Biochemist: The target is arsenate reductase from a Rhodospirillaceae bacterium: MIYMYGLKNCDSCRKAIKWLSTESIPLMFHDFSTQGLDPKKLDGWLIKTDWNVLLNRRSMTWRKIQDLKKQDLNKARARDLMLAHFNLIKRPVFEIQKKVLIGATLDIFNMIEKLNRR

The starting nanobody, numbered sequentially along its chain, is: QVQLVESGGGLVQAGDSLRLSCAASGRTSSINDMAWFRQAPGKEREFVAAIFEGLGVTYYADSVRGRFTISKDNAKNTVNLRMNSLKSEDTAIYYCAASTRKLLVITHSESYFNYWGQGTQVTVSS

This is the structural model for those sequences.
Amino acid sequence: MIYMYGLKNCDSCRKAIKWLSTESIPLMFHDFSTQGLDPKKLDGWLIKTDWNVLLNRRSMTWRKIQDLKKQDLNKARARDLMLAHFNLIKRPVFEIQKKVLIGATLDIFNMIEKLNRR
Amino acid sequence: QVQLVESGGGLVQAGDSLRLSCAASGRTSSINDMAWFRQAPGKEREFVAAIFEGLGVTYYADSVRGRFTISKDNAKNTVNLRMNSLKSEDTAIYYCAASTRKLLVITHSESYFNYWGQGTQVTVSS
């Protein structure tokens, strides 16, 4: 089972959902806005990937955060920001076969297809 | 308390088109997703197509992709299956199924669907 995390109405998430449906690949989707973000889940992702990779600096939410709160970021501060503002998490996040993949790119889709066939 | 009634089955020739309908009644507001399954003689029941309303997608088995189209009439709580370019291997009893589980999923698992119709026979002669 592929688990996908994000926001159902986000363009990247819609792209991935459409691709998975077209490729006949089952999924379970977790929408942060309606189902929340489990801190244990985020901590698991931060073990498997770097916080710099997971942090979404291109969102309007990022631009609205005060500069003092963005200074001297580390894993712990980035984690606290992402828990407070789930829009700061890059989307979608895939969990497949204990791997964590981030984004709705051709490289990510190719990896998912290869893993789903195994 | 959901009831599903299929209609539109029959005998057709290979290459023909046929449209199945599934009317839902009872507590239809509780329905989240609807699907078609089929069972050919001597085979296990298999997934055909579904509408997953929570994710806003349609989903097809590989064997029917490009030939079958699932659609929903929201006003009538009816799900249709338009079957084009029918083949003898499409001969089966076709079942309408519904889920009230309210999950954001794409799945072809029978266990996800907790309400089932009686089935309608489709026979494709060569």
């Amino acid at each position: 089972m592929i688990y996908m995390y994000g926001l159902k109405n986000c363009d990247s998430c819609r792209k991935a959902i459409k691709w998975l449906s077209t490729e006949s690949i089952p999924l379970m989707f977790h929408d942060f806005s309606t189902q929340g973000l489990d801190p244990k889940k985020l901590d698991g992702w931060l073990i498997k990937t770097d916080w710099n990779v997971l942090l979404n600096r291109r969102s309007m939410t990022w631009r609205k955060i005060q500069d003092l709160k963005k200074q001297d970021l580390n894993k712990a501060r980035a984690r606290d920001l992402m828990l407070a503002h789930f829009n700061l998490i890059k989307r979608p996040v895939f969990e497949i076969q204990k791997k964590v993949l981030i984004g709705a790119t051709l490289d990510i889709f190719n990896m998912i297809e290869k893993l789903n066939r195994r | 308390q959901v009831q599903l009634v299929e209609s539109g089955g029959g005998l057709v020739q290979a290459g023909d088109s046929l449209r199945l309908s599934c009317a839902a009644s009872g507590r239809t507001s509780s329905i989240n997703d609807m699907a078609w399954f089929r069972q050919a003689p001597g085979k296990e029941r298999e997934f055909v197509a579904a509408i997953f309303e929570g994710l806003g997608v349609t989903y097809y088995a590989d064997s029917v992709r490009g030939r079958f189209t699932i659609s929903k009439d929201n006003a009538k709580n009816t799900v249709n299956l338009r079957m084009n370019s029918l083949k003898s291997e499409d001969t089966a009893i076709y079942y309408c199924a519904a889920s009230t589980r309210k999950l954001l999923v794409i799945t072809h698992s029978e266990s996800y669907f907790n309400y089932w119709g009686q089935g309608t026979q489709v026979t494709v002669s060569s």

Structural biologist: All structures and effects on binding here are computed by a prediction model, not measured at the bench.

Biochemist: What does Y59F in the nanobody's CDR2 do?

Structural biologist: This mutant is predicted to bind better and becomes the working design. The tyrosine lay against target S21 and S24 and hydrogen-bonded to the S24 backbone. Phenylalanine gives up that bond but also reaches target I25 and P26, suggesting that nonpolar contact is worth more here than the hydroxyl.

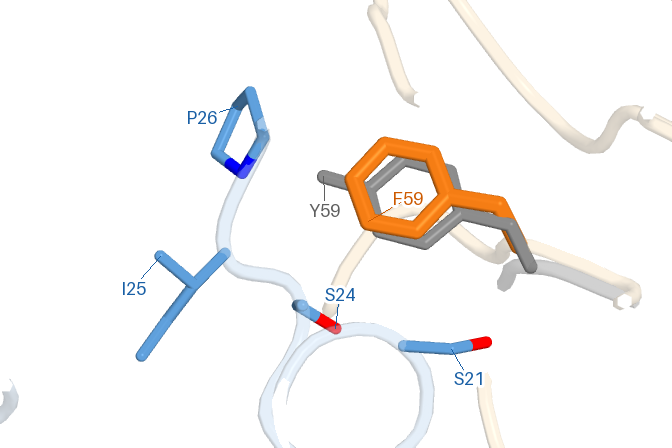
Y59F beside target S21, S24, I25 and P26, with the old side chain gray, the new one orange and target residues blue. Each close-up shows one of several predicted models, with close polar atoms joined by dashes; the description keeps to bonds found in a majority of the models.

Biochemist: And L55F, in the same loop?

Structural biologist: It underperforms badly in silico and is dropped. The leucine nestles against target K8, I17 and F29. A ring might seem suited to that largely greasy patch, but the mutant has no reliable pose, so contacts cannot explain the loss.

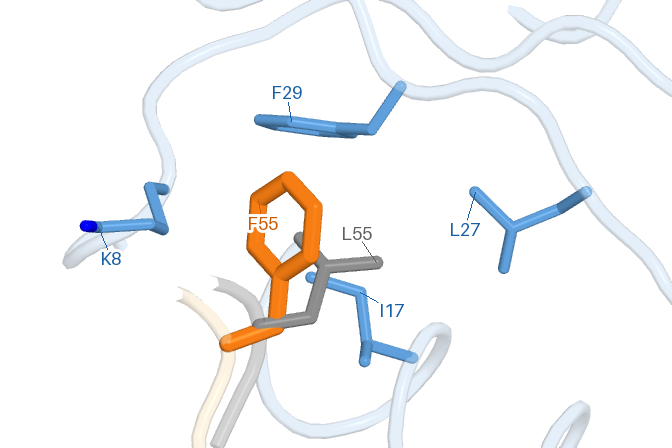
L55F laid onto the earlier pose, near target K8, I17, L27 and F29.

Biochemist: What about L103E with V105R, in CDR3?

Structural biologist: The pair is expected to help, and both swaps are kept. L103 only grazed target M28, whereas glutamate rests against it, and arginine preserves the valine's contact there. Their methylene groups may cover the methionine while the charged tips stay wet. The binder's L55 loses touch with target K8, and neither swap can be credited alone.

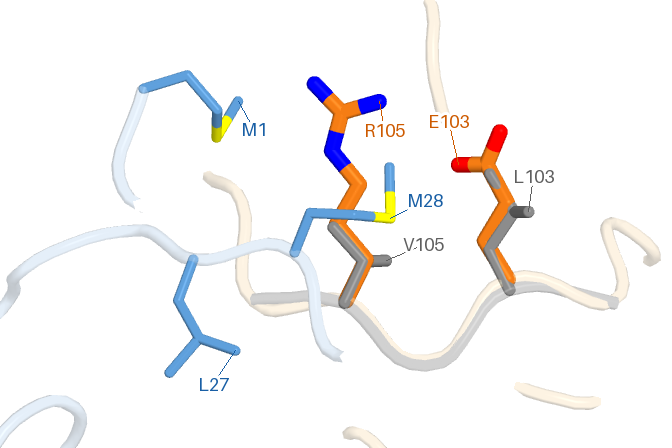
V105R and L103E with target M1, L27 and M28.

Biochemist: How do L104R, T107V and H108F fare together?

Structural biologist: They are predicted to bind much worse than the working design. L104 lay against target F29 and shared a backbone hydrogen bond with it. H108 sat on target P26, which T107 merely brushed. With no dependable placement for the mutant, the cause is unclear.

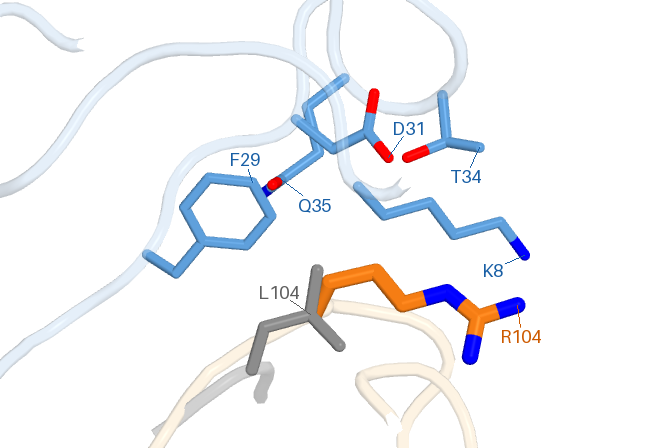
L104R near target K8, F29, D31 and Q35.

Biochemist: Suppose L104R comes with I106V instead?

Structural biologist: That is expected to hurt severely. Arginine keeps both interactions with target F29 but brings a positive charge close to target K8, so repulsion is plausible. The shorter V106 retains its packing and backbone bond with target L27 but loses target S21 and P26. Either swap could contribute.

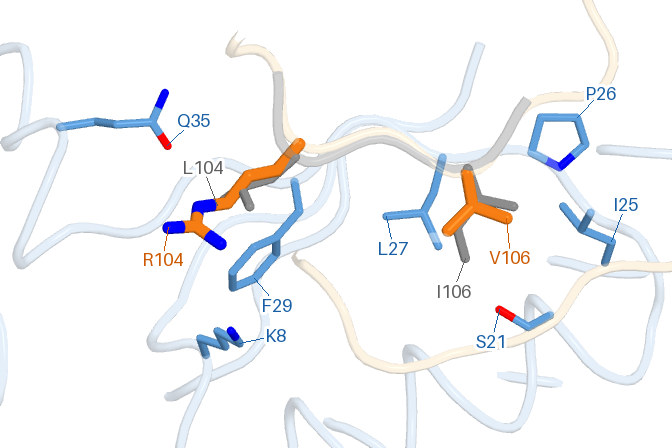
L104R and I106V with target K8, S21, P26, L27 and F29.

Biochemist: What happens with L55R, F59Y and L104M?

Structural biologist: This mutant underperforms heavily in silico, with no trustworthy pose. It puts a charge where leucine met the target's hydrophobic I17 and F29, undoes the helpful swap at 59, and alters the other leucine on target F29. I can't apportion the blame.

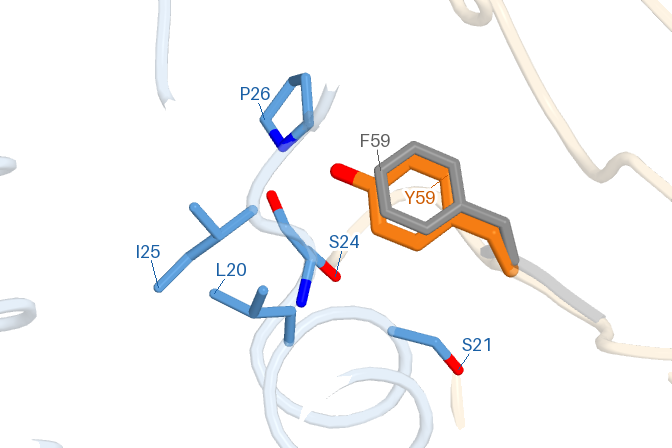
F59Y laid onto the earlier pose, beside target S21, S24, I25 and P26.

Biochemist: And V57M, F59L and L104V?

Structural biologist: Predicted binding is far worse, and the working design stands. V57 touched target S21, next to the stretch F59 covered, while L104 met target F29. Smaller side chains at 59 and 104 might leave gaps, but the pose is too uncertain to tell.

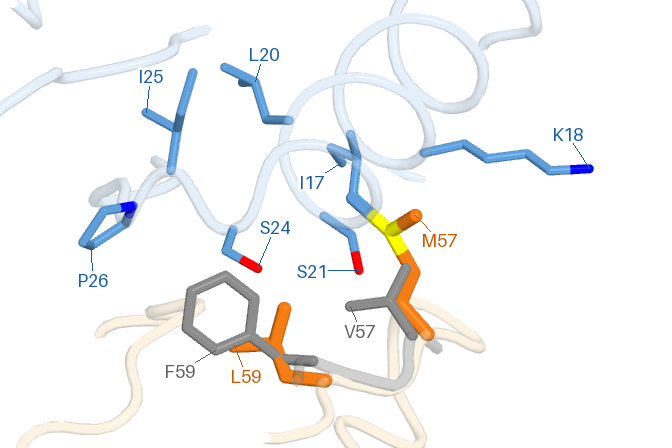
F59L and V57M near target I17, S21, S24, I25 and P26.

Biochemist: What do L55M, R105Y and I106L give?

Structural biologist: A mutant predicted to bind much worse. M55 holds target I17 but lets go of target F29. Y105 still meets target M28, and L106 trades target P26 for L20. The binder's E103 also leaves target M28, and its D62 loses a hydrogen bond to target S24. These scattered losses may add up.

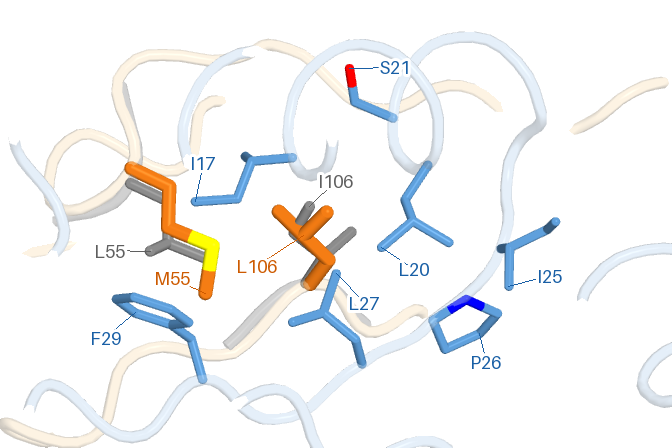
I106L and L55M with target I17, L20, S21, P26, L27 and F29.

Biochemist: How about G54R, L55F and R101S?

Structural biologist: This combination outperforms the working design in silico and replaces it. F55 covers target I17 and F29 and regains target K8. R54 keeps the glycine's backbone hydrogen bond to that lysine, and position 101 has no lasting target contact before or after. Meanwhile I106 slips off target S21 and P26, and D62 loses its bond to target S24. Since L55F did poorly alone in an earlier design, its effect seems to depend on the surrounding sequence.

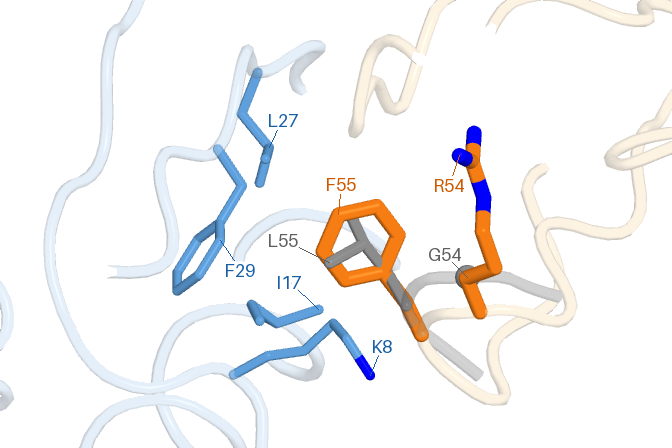
L55F and G54R with target K8, I17, L27 and F29.

Biochemist: What comes of E103F with I106Y?

Structural biologist: They are expected to hurt greatly. E103 rested on target M28, and I106 lay against target L27, bonded to it backbone to backbone. Two rings may crowd this strand edge, though no credible pose emerges to show it.

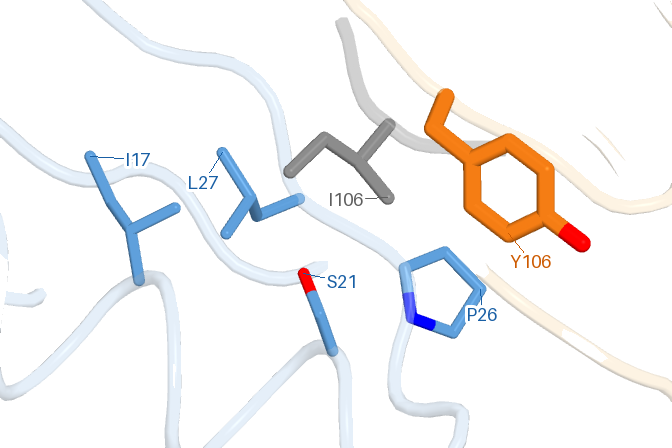
I106Y laid onto the earlier pose, near target I17, S21, P26 and L27.

Biochemist: And L104M by itself?

Structural biologist: It is predicted to bind worse, so leucine stays. Methionine touches the same target residues, K8 and F29, and keeps the backbone bond, so the contacts don't explain the difference. Perhaps the branched, less flexible leucine fits more snugly.

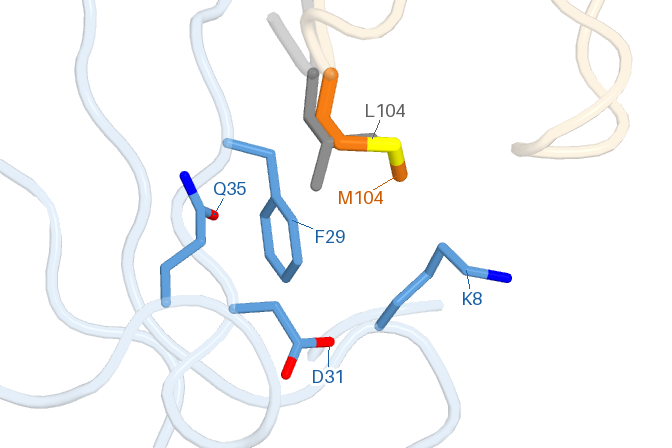
L104M with target K8, F29, D31 and Q35.

Biochemist: What about F52L, F55L and F59Y, all in CDR2?

Structural biologist: In silico they underperform by a wide margin. Position 52 has no persistent target contact either way. L55 loses target K8 but gains a backbone hydrogen bond to target R14. Y59 recovers its bond to target S24 while giving up I25 and P26. In CDR3, I106 gains target L20, S21 and P26, but H108 leaves that proline. The new contacts apparently don't repay what is lost.

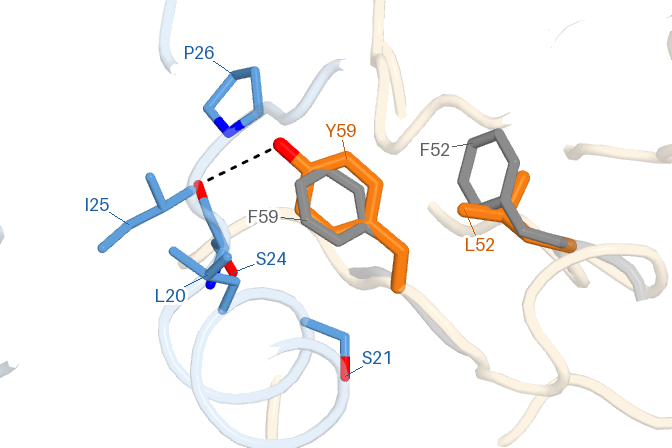
F59Y and F52L with target L20, S21, S24, I25 and P26.

Biochemist: How does a mutant with F59G, E103D and L104F do?

Structural biologist: It is predicted to bind far worse and finds no convincing pose. Glycine removes the ring covering target S21 and S24 to P26, aspartate shortens the reach toward target M28, and phenylalanine adds bulk beside target K8 and F29. Any of these could matter.

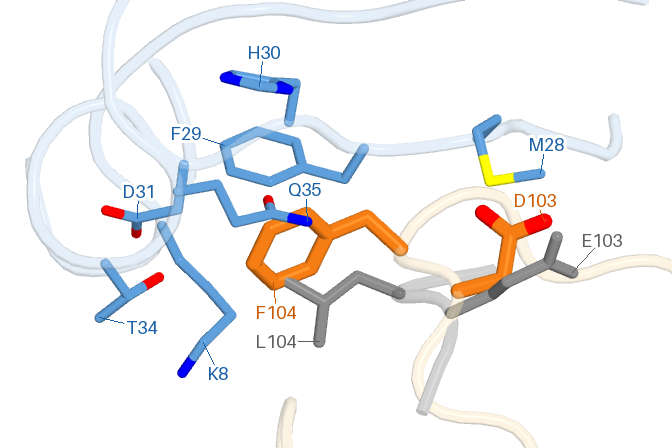
L104F and E103D laid onto the earlier pose, near target K8, M28, F29 and D31.

Biochemist: And F59Y paired with R105P?

Structural biologist: Expect it to hurt substantially. Y59 hydrogen-bonds to the backbone of target I25 but loses target P26. P105 still touches target M28, yet E103 no longer does, and R54 loses its bond to target K8. Proline may strain the loop between the two residues that pair with the target's backbone.

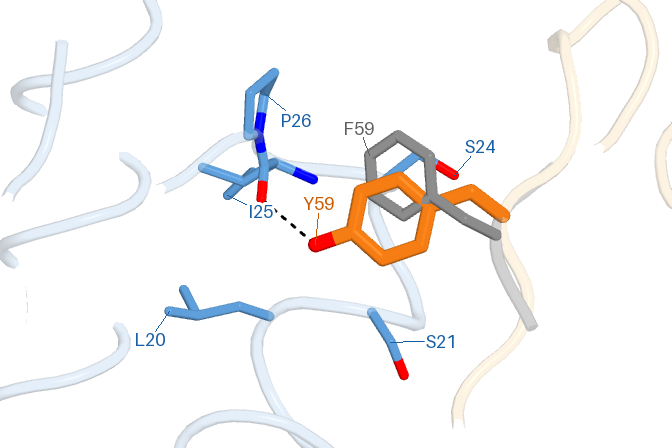
F59Y beside target L20, S21, S24, I25 and P26.

Biochemist: What do F55L, T58S and I106V change?

Structural biologist: Predicted binding is about the same, so the working design stays. L55 keeps target I17 and F29, but both it and R54 lose target K8, while D62 regains its bond to target S24. Position 58 still just skims target S21. V106 does what isoleucine did at target L27, which makes L104R the likelier culprit in their earlier pairing.

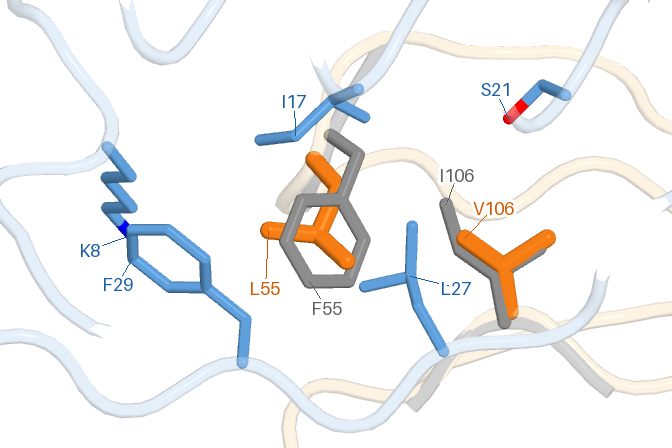
F55L and I106V with target K8, I17, S21, L27 and F29.

Biochemist: What about F59V with R105F?

Structural biologist: The pair underperforms in silico and is set aside. The nanobody docks differently: position 59 moves from target S21 and S24 to P26 over to M28, while 105 leaves M28 for target I17 and F29. Losing one ring and adding another may encourage that shift.

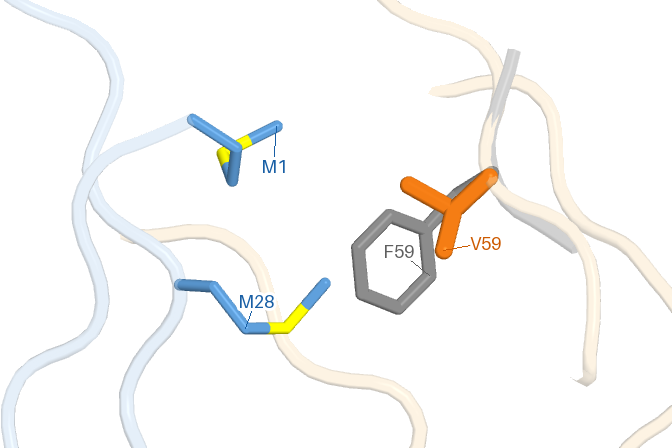
F59V with the old binder laid onto the new pose, near target M1 and M28.

Biochemist: Which design is best overall?

Structural biologist: The one carrying G54R, L55F, Y59F, R101S, L103E and V105R. It has a confidently modelled interface and is predicted to bind far better than the start: QVQLVESGGGLVQAGDSLRLSCAASGRTSSINDMAWFRQAPGKEREFVAAIFERFGVTFYADSVRGRFTISKDNAKNTVNLRMNSLKSEDTAIYYCAASTSKELRITHSESYFNYWGQGTQVTVSS

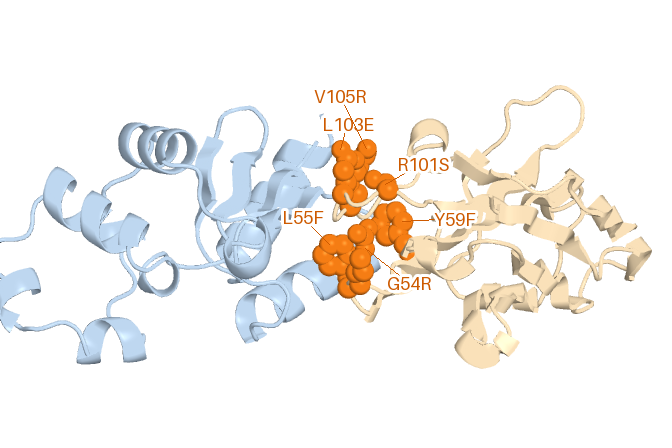
The whole final complex, with the target pale blue, the binder pale orange and side chains that differ from the start as orange spheres.

Biochemist: So what does this target want from a binder?

Structural biologist: The predictions favor CDR3 backbone pairing with target L27 and F29, with leucine at 104 and isoleucine, or possibly valine, at 106. They favor glutamate and arginine together at 103 and 105 over target M28. In CDR2, they favor phenylalanine at 59 across target S21 and S24 to P26, and leucine or, depending on context, phenylalanine at 55 against target I17 and F29. Binder R54, Y60 and R65 supply hydrogen bonds to target K8, T22 and S24, while V57 and H108 touch target S21 and P26.

They disfavor tyrosine at 59 and replacing L104, especially with a positive charge beside target K8. Small residues at 59, proline at 105 and rings at 103 to 106 also look unfavorable, though those appear only in combinations.